# A nanobody against a proline-bearing loop of a thioesterase domain

A proline in a surface loop marks this site on the target, a thioesterase domain-containing protein from an unclassified Bradyrhizobium. All three complementarity-determining regions (CDRs) of the starting nanobody reach its ring. Every structure and binding effect described here is a computed prediction, unmeasured and possibly mistaken.

Target sequence: MARQIRRSSLEGAGNKKHPDPSSQGWMIRPGKISTLVGPFWERRVGGNVQIGIVCDPRHDNGKGKMHGGLLMTLADMGMGAVIRSTGDDVQCVTVQLDVAFLQAVDIGDFVTTECHIQHRTSGTIFVSGTLKTGEKAVASAQGVFKSLANVGLAWQGG

Starting nanobody: QVQLVETGGGLVQPGGSLKLSCAASGSVSSIEAMGWYRQAPGKQRELVATMQGGITYYSEDSVKGRFTISRDNAKNTVYLQMNSLKPEDTAVYYCNAMRRGRFTIQYWGQGTQVTVSS

Here is the predicted structure of the unmutated complex.
Amino acid sequence: MARQIRRSSLEGAGNKKHPDPSSQGWMIRPGKISTLVGPFWERRVGGNVQIGIVCDPRHDNGKGKMHGGLLMTLADMGMGAVIRSTGDDVQCVTVQLDVAFLQAVDIGDFVTTECHIQHRTSGTIFVSGTLKTGEKAVASAQGVFKSLANVGLAWQGG
Amino acid sequence: QVQLVETGGGLVQPGGSLKLSCAASGSVSSIEAMGWYRQAPGKQRELVATMQGGITYYSEDSVKGRFTISRDNAKNTVYLQMNSLKPEDTAVYYCNAMRRGRFTIQYWGQGTQVTVSS
């Protein structure tokens, strides 16, 4: 109870009020990592899915900016969400994630993903993504994912 | 399918209290999170509070320590205790439940009206 996030712990006075993503058509995205660093937000745009997070003081990299590791987490979640949106039982694991950090993210910024599957082979999925706050591009990402659809069936050993 | 039924809304004077209740039924074992949203006239629906795995999240300025979300797991019921109510809290309050699918799947109640006026 004492550790509830009723307000951004950075803002009591002096800082601008940040729009709640729920007032902009975003919905809470459940998940265990959300209980640690979240909430994360989800929105469908056309046939695609976007993931977002508001940078709060817990995310500070020690210099008043969002930790790059959390941006990588957001990118990974955004890419995985796009992959899973392609089918009811689609499962995947991250093999490689490359992120270029383009611009810093301030406390209070809402950072969102836009990810696209670039190519899919029989077991490998290539995804690209851009992370933005407003019109500001904050990261560019490329990911390689392994499909798990038949991994259990291929393992017959004892 | 999950069905959500809200109760507890009503008319209250500024400074008063209300406790909202939302009972979930149906495929309740698939629910990962439950919470409350509200929609004031002419405004978008906004988050009030959500709970997942005993961890709570509250909207920033709209609650300011006045609202408490809790859950009775045996009854699959989530509550919103609202204290020190202000006219700005006037809205239809909606219960929400969420589970994983291709996209996060949302279930909504019909809403219960809360009106705070003298």

Numbering runs sequentially along each chain, without an antibody scheme. Mutations are always in the binder, and each variant is built from and compared with the reference, the best design so far.

## 1. Thr104Arg

Thr104 in CDR3 rests against target Pro30 and hydrogen-bonds to target Glu42 through both backbone and side chain. The variant scores far below the reference. No reliable pose emerges, which suggests that arginine is too long for this spot, although its charge complements the glutamate.

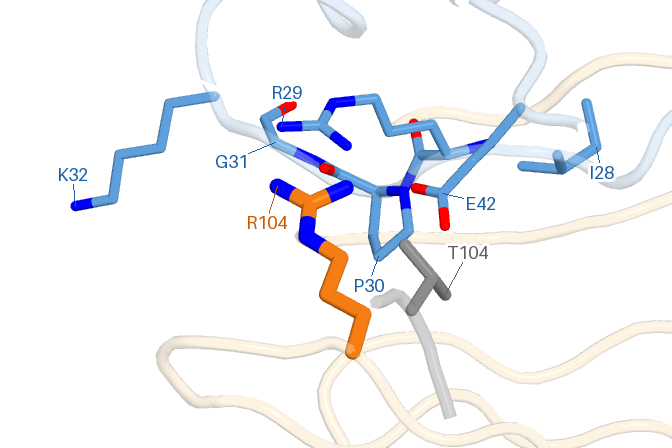
Thr104Arg laid onto the reference pose near target Pro30 and Glu42, with the old side chain gray, the new one orange and target residues blue. Throughout, dashed lines are the polar contacts of just the one model drawn; the text counts only contacts that most of the models share.

## 2. Tyr57His/Phe103Leu

Tyr57 in CDR2 lies against target Ile5, Pro39 and Trp41, while Phe103 in CDR3 meets target Arg44, Val49 and Ser85. By the score, the pair is inferior. Leu103 keeps its partners, but His57 retains only Pro39, and binder Arg100 loses its hydrogen bond to the target Pro30 backbone. Reduced nonpolar surface at either mutated position may be responsible.

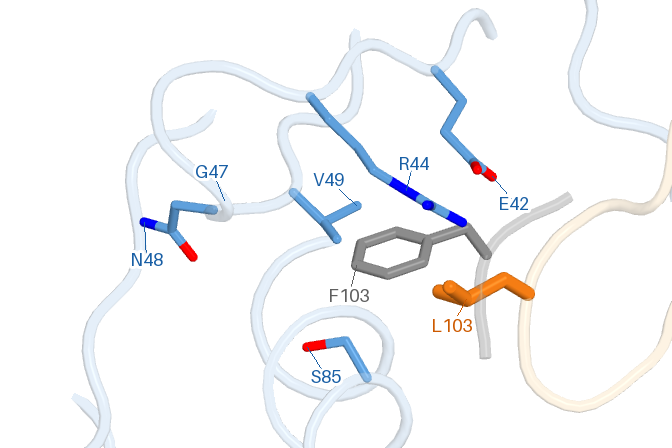
Phe103Leu beside target Arg44, Val49 and Ser85.

## 3. Tyr58Lys/Asn96Lys/Phe103Leu/Gln106Asn

Tyr58 in CDR2 touches target Gln4. In CDR3, Asn96 grazes target Met27, Gln106 leans on it, and Phe103 occupies the patch around target Arg44. This combination falls far below the reference and cannot be placed with confidence. New lysines may be unwelcome near an arginine-rich surface, but no single mutation can be blamed.

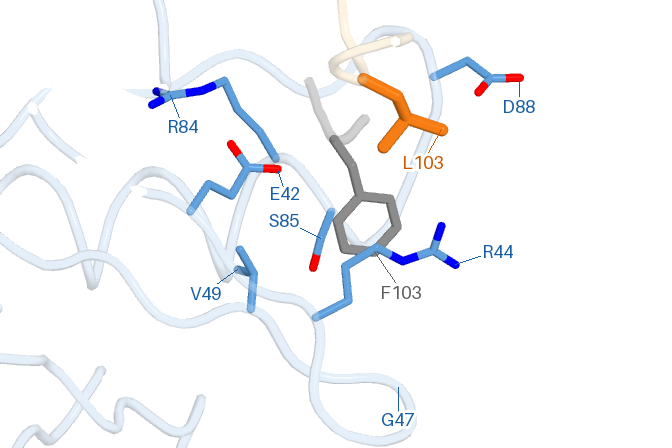
Phe103Leu laid onto the reference pose, with target Arg44, Val49 and Ser85.

## 4. Tyr58Phe/Arg102Lys

Tyr58 contacts target Gln4, and Arg102 in CDR3 lies along target Ser85, Gly87 and Asp88, forming a salt bridge with the last. The score is essentially unchanged, and the reference stays. Phe58 has no steady partner, Lys102 keeps only Ser85 and Gly87, and binder Arg100 loses its bond to the target backbone. Neither that bond nor the salt bridge appears essential.

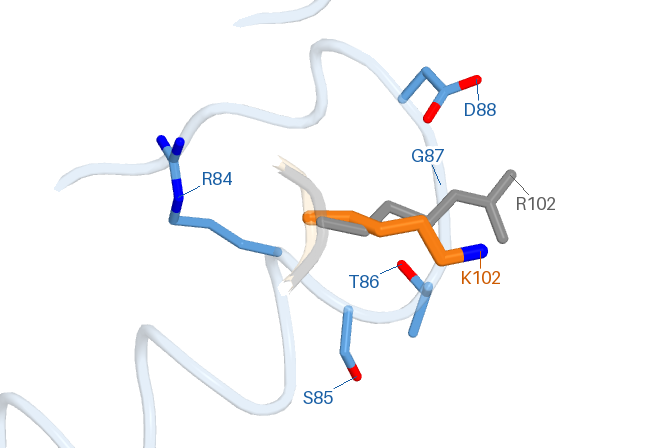
Arg102Lys alongside target Ser85, Gly87 and Asp88.

## 5. Tyr57Phe/Arg100Tyr

Tyr57 covers target Ile5, Pro39 and Trp41. Arg100 in CDR3 bonds to the target Pro30 backbone, close to the like charges of target Arg29 and Arg84. The variant scores below the reference.

Tyr100 bonds to the backbone of target Pro30 and Gly31, while Phe57 touches just target Gly38 and Pro39. Binder Gln52 and Tyr58 lose target Thr35 and Gln4, respectively. Disturbing CDR2 may cost more than relieving charge repulsion gains.

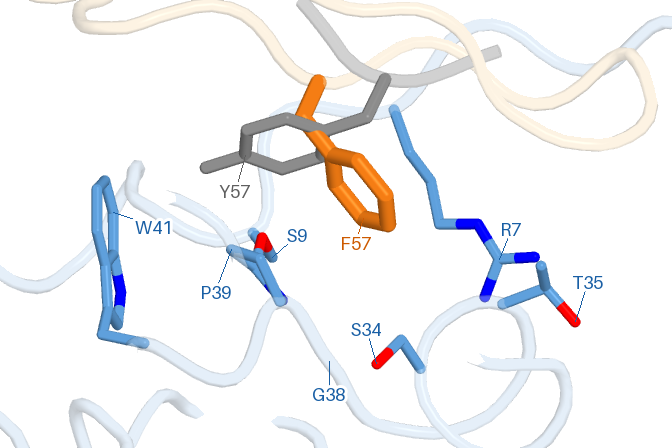
Tyr57Phe near target Gly38, Pro39 and Trp41.

## 6. Thr104Ser

Thr104 offers hydrogen bonds to target Glu42 and nonpolar surface to target Pro30. Serine, one methyl group smaller, is inferior by the score. The Glu42 bonds survive, but the proline contact disappears, as does the bond from binder Arg100 to that proline's backbone. The methyl probably helps seat CDR3.

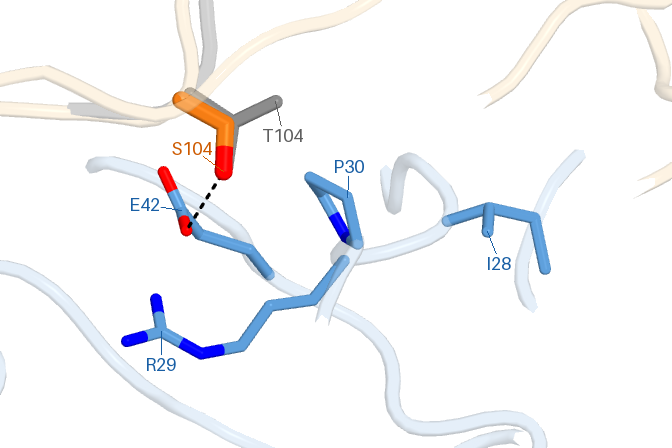
Thr104Ser with target Pro30 and Glu42.

## 7. Arg100Ala/Arg102Thr

Arg100 reaches the target Pro30 backbone, and Arg102 pairs with target Asp88. Replacing both puts the variant far below the reference, with no dependable pose. Short side chains may fail to span the gap to the target, though the separate effects are unknown.

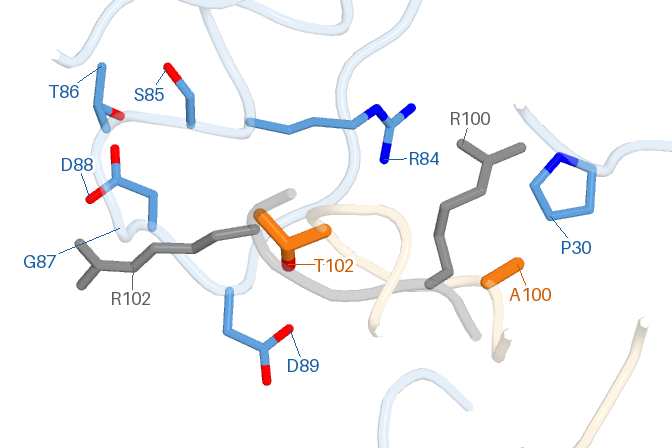
Arg100Ala and Arg102Thr near target Pro30, Arg84 and Asp88.

## 8. Phe103Leu

The Phe103 ring sits against target Arg44, Val49 and Ser85. On its own, this mutation scores below the reference. Leucine here reaches only Arg44, and binder Arg100 again loses its bond to the target backbone. A broad aromatic face seems to cover this patch better than a branched aliphatic chain.

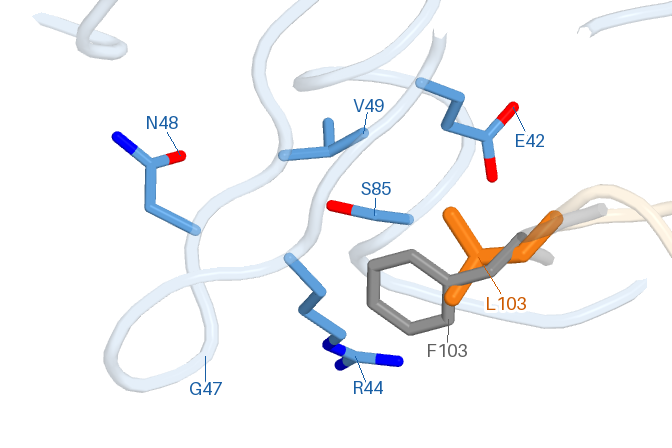
Phe103Leu with target Glu42, Arg44, Val49 and Ser85.

## 9. Gln52Phe

Gln52 in CDR2 touches target Pro30, Gly31 and Thr35 and hydrogen-bonds to the Gly31 backbone. The variant scores above the reference and takes its place. Phe52 settles among target Ile28, Pro30, Ser34 and Pro39, while framework contacts rearrange. Burying a ring in these largely nonpolar surroundings probably more than repays the lost hydrogen bond.

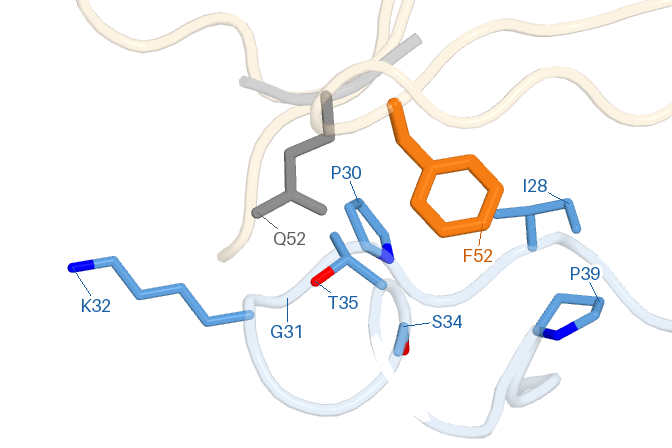
Gln52Phe among target Ile28, Pro30, Ser34 and Pro39.

## 10. Gly54Phe/Tyr57Trp/Arg102Lys/Phe103Val

In the new reference, Gly54 in CDR2 brushes target Arg3, and Tyr57 contacts target Ser8, Ile28, Pro39 and Trp41 while bonding to Asp20. Arg102 and Phe103 hold the surface around target Ser85. The result is far inferior by the score, and its pose is uncertain. Crowding in CDR2 and loss of the ring at 103 are both plausible causes.

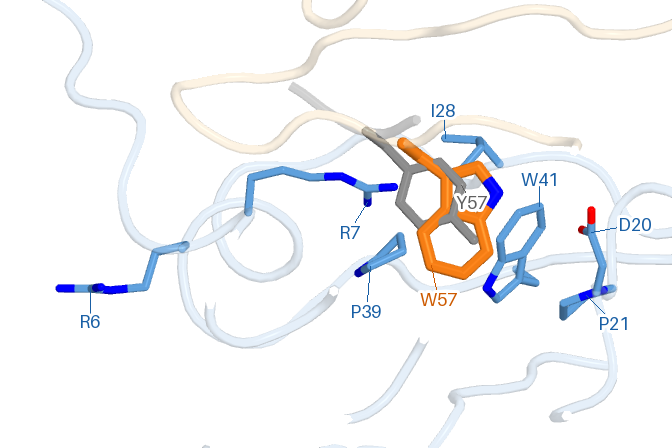
Tyr57Trp near target Asp20, Ile28, Pro39 and Trp41.

## 11. Arg100Ile/Phe103Tyr

Arg100 lies near target Arg29 and Arg84, and Phe103 still meets target Arg44, Val49 and Ser85. Together the mutations score far below the reference. Ile100 touches target Pro30, but Tyr103 finds no lasting contact. CDR3 apparently loses its seat on the Arg44 patch, which removing a repulsive charge does not offset.

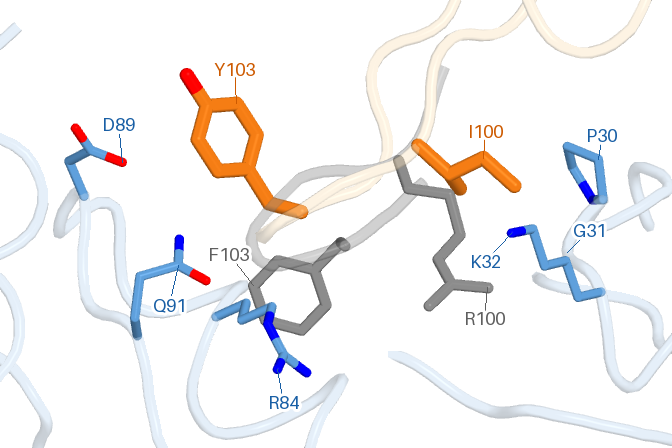
Arg100Ile and Phe103Tyr near target Pro30 and Arg84, with the old binder laid onto the new pose.

## 12. Gly54Asp/Tyr57Ile/Phe103Tyr/Thr104Val

Gly54 skims target Arg3, Tyr57 spans the surface around target Pro39, Phe103 covers the target Arg44 patch, and Thr104 touches target Met27 and bonds to Glu42. Superior by the score, this variant becomes the reference.

The pose shifts. Ile57 meets target Ile28, Ser34 and Thr35, Asp54 has no steady partner, and Tyr103 keeps the phenylalanine's contacts, so tyrosine can fit here. Val104 retains the backbone bond to Glu42 and presses against target Arg29, Pro30 and Glu42. Branched shape may matter more than a hydroxyl at 104, although no mutation can be credited individually.

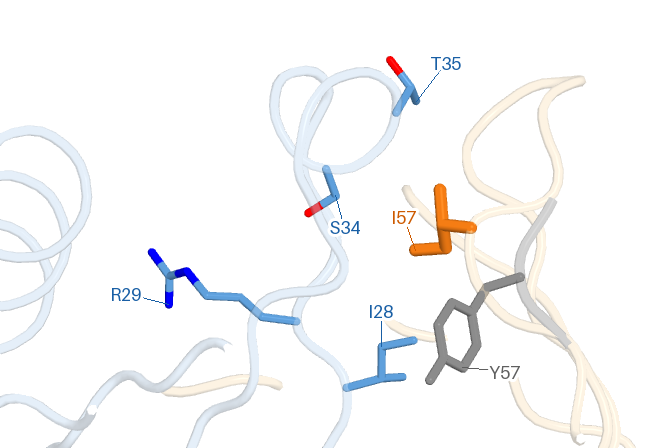
Tyr57Ile by target Ile28, Ser34 and Thr35, with the old binder laid onto the new pose.

## 13. Ile55Gly/Met98Ala

Ile55 in CDR2 rests on target Thr35, and Met98 in CDR3 on target Ile28 and Pro30. The variant scores above the reference, and both mutations are carried forward.

Gly55 only grazes target Ala2 and Arg3, and Ala98 scarcely reaches Pro30. The pose shifts again: binder framework Gln44 meets target Ser23, and binder Leu47 forms a backbone hydrogen bond to target Ser22. The new residues' own contacts do not explain the gain; less bulk may let the whole domain settle differently.

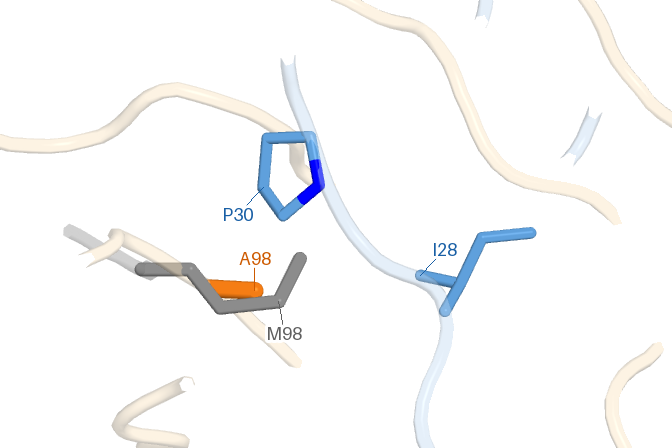
Met98Ala opposite target Ile28 and Pro30.

## 14. Ala33Ile/Ser59Arg

Ala33 in CDR1 lightly touches target Pro30, and Ser59 in CDR2 hydrogen-bonds to target Gln4. The variant scores about level with the reference, which is retained. Ile33 engages target Ile28 and Pro30, whereas Arg59 holds no stable contact, so a gain and a loss may cancel.

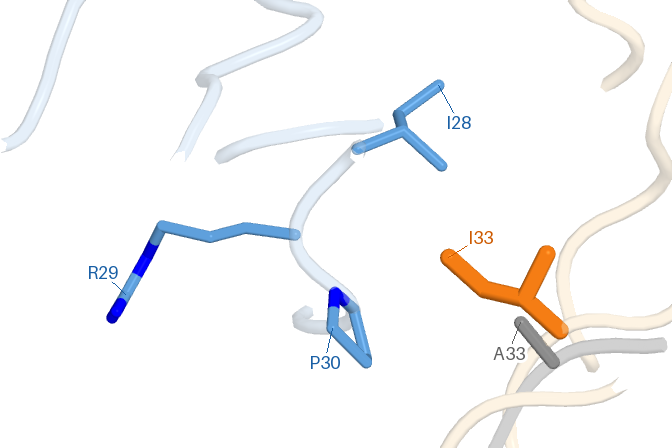
Ala33Ile beside target Ile28, Arg29 and Pro30.

## 15. Tyr103Asn

Tyr103 now leans on target Arg44 alone. Asparagine proves inferior by the score, even though it keeps that contact and adds a hydrogen bond to the arginine. As with leucine, the likely deficit is a flat ring to lay against the arginine side chain.

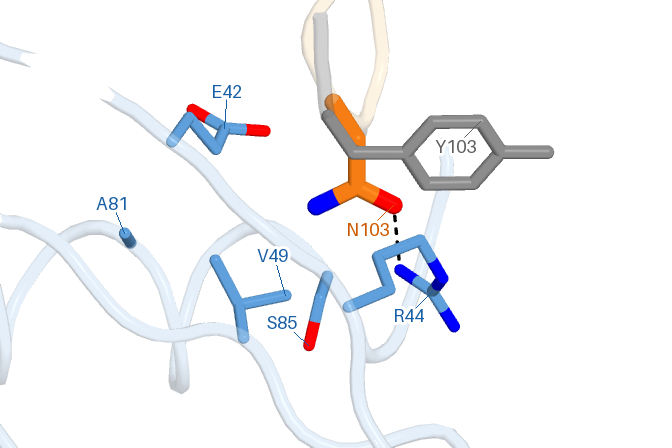
Tyr103Asn near target Arg44, Val49 and Ser85.

## 16. Ala33Trp/Thr56Trp

Ala33 sits at the edge of target Pro30, and Thr56 in CDR2 contacts target Arg3, Ile5 and Thr35. The two tryptophans score far below the reference. In a shifted pose, Trp33 meets target Met27 and Pro30, and Trp56 takes target Ser34, Thr35 and Pro39. Binder Phe52 loses Ser34 and Thr35, suggesting that the added bulk displaces it.

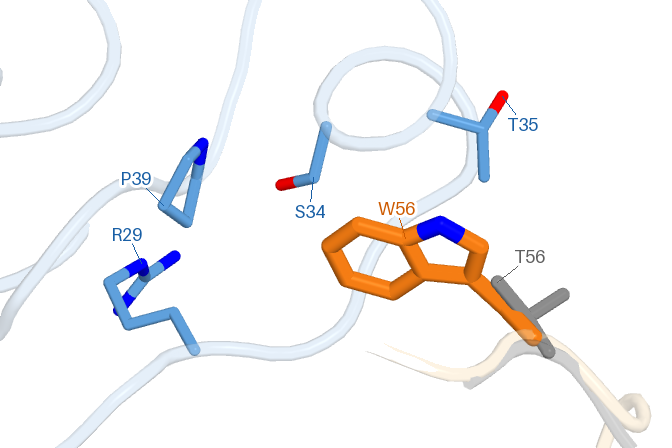
Thr56Trp by target Ser34, Thr35 and Pro39, with the old binder laid onto the new pose.

## What the target wants from a binder

Variant 13 is the best design and scores far above the start. It carries Gln52Phe/Gly54Asp/Ile55Gly/Tyr57Ile/Met98Ala/Phe103Tyr/Thr104Val.

Final nanobody: QVQLVETGGGLVQPGGSLKLSCAASGSVSSIEAMGWYRQAPGKQRELVATMFGDGTIYSEDSVKGRFTISRDNAKNTVYLQMNSLKPEDTAVYYCNAARRGRYVIQYWGQGTQVTVSS

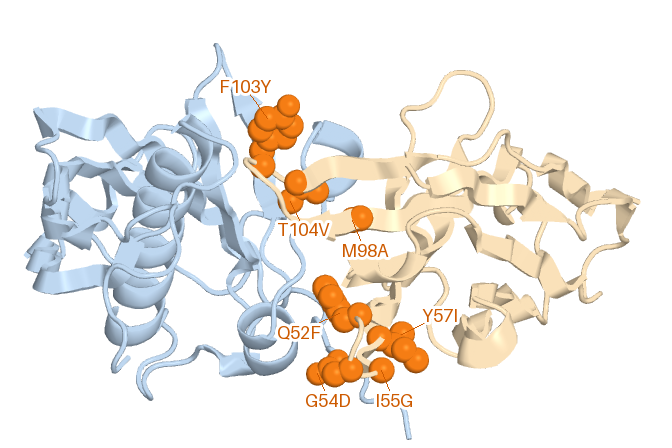
The final complex, with the target pale blue, the binder pale orange and side chains that differ from the start as orange spheres.

The predictions favor phenylalanine at binder position 52, against target Ile28 and Pro30; this is the only gain traced to a single mutation. They also favor an aromatic ring at 103 against target Arg44, and a compact, branched threonine or valine at 104 whose backbone bonds to target Glu42.

Small residues at 55 and 98 are favored as a pair. In the resulting model, binder Ile57 pairs backbone to backbone with target Arg3 and Ile5, binder Tyr58 covers target Ile5, Pro39 and Trp41, and framework Leu47 holds target Ser22 and Trp41.

The predictions argue against arginine or serine at 104, losing the ring at 103, shortening both 100 and 102, and placing tryptophans at both 33 and 56. Overall, they favor closely fitted nonpolar and aromatic surfaces over added bulk or an extra side-chain hydrogen bond.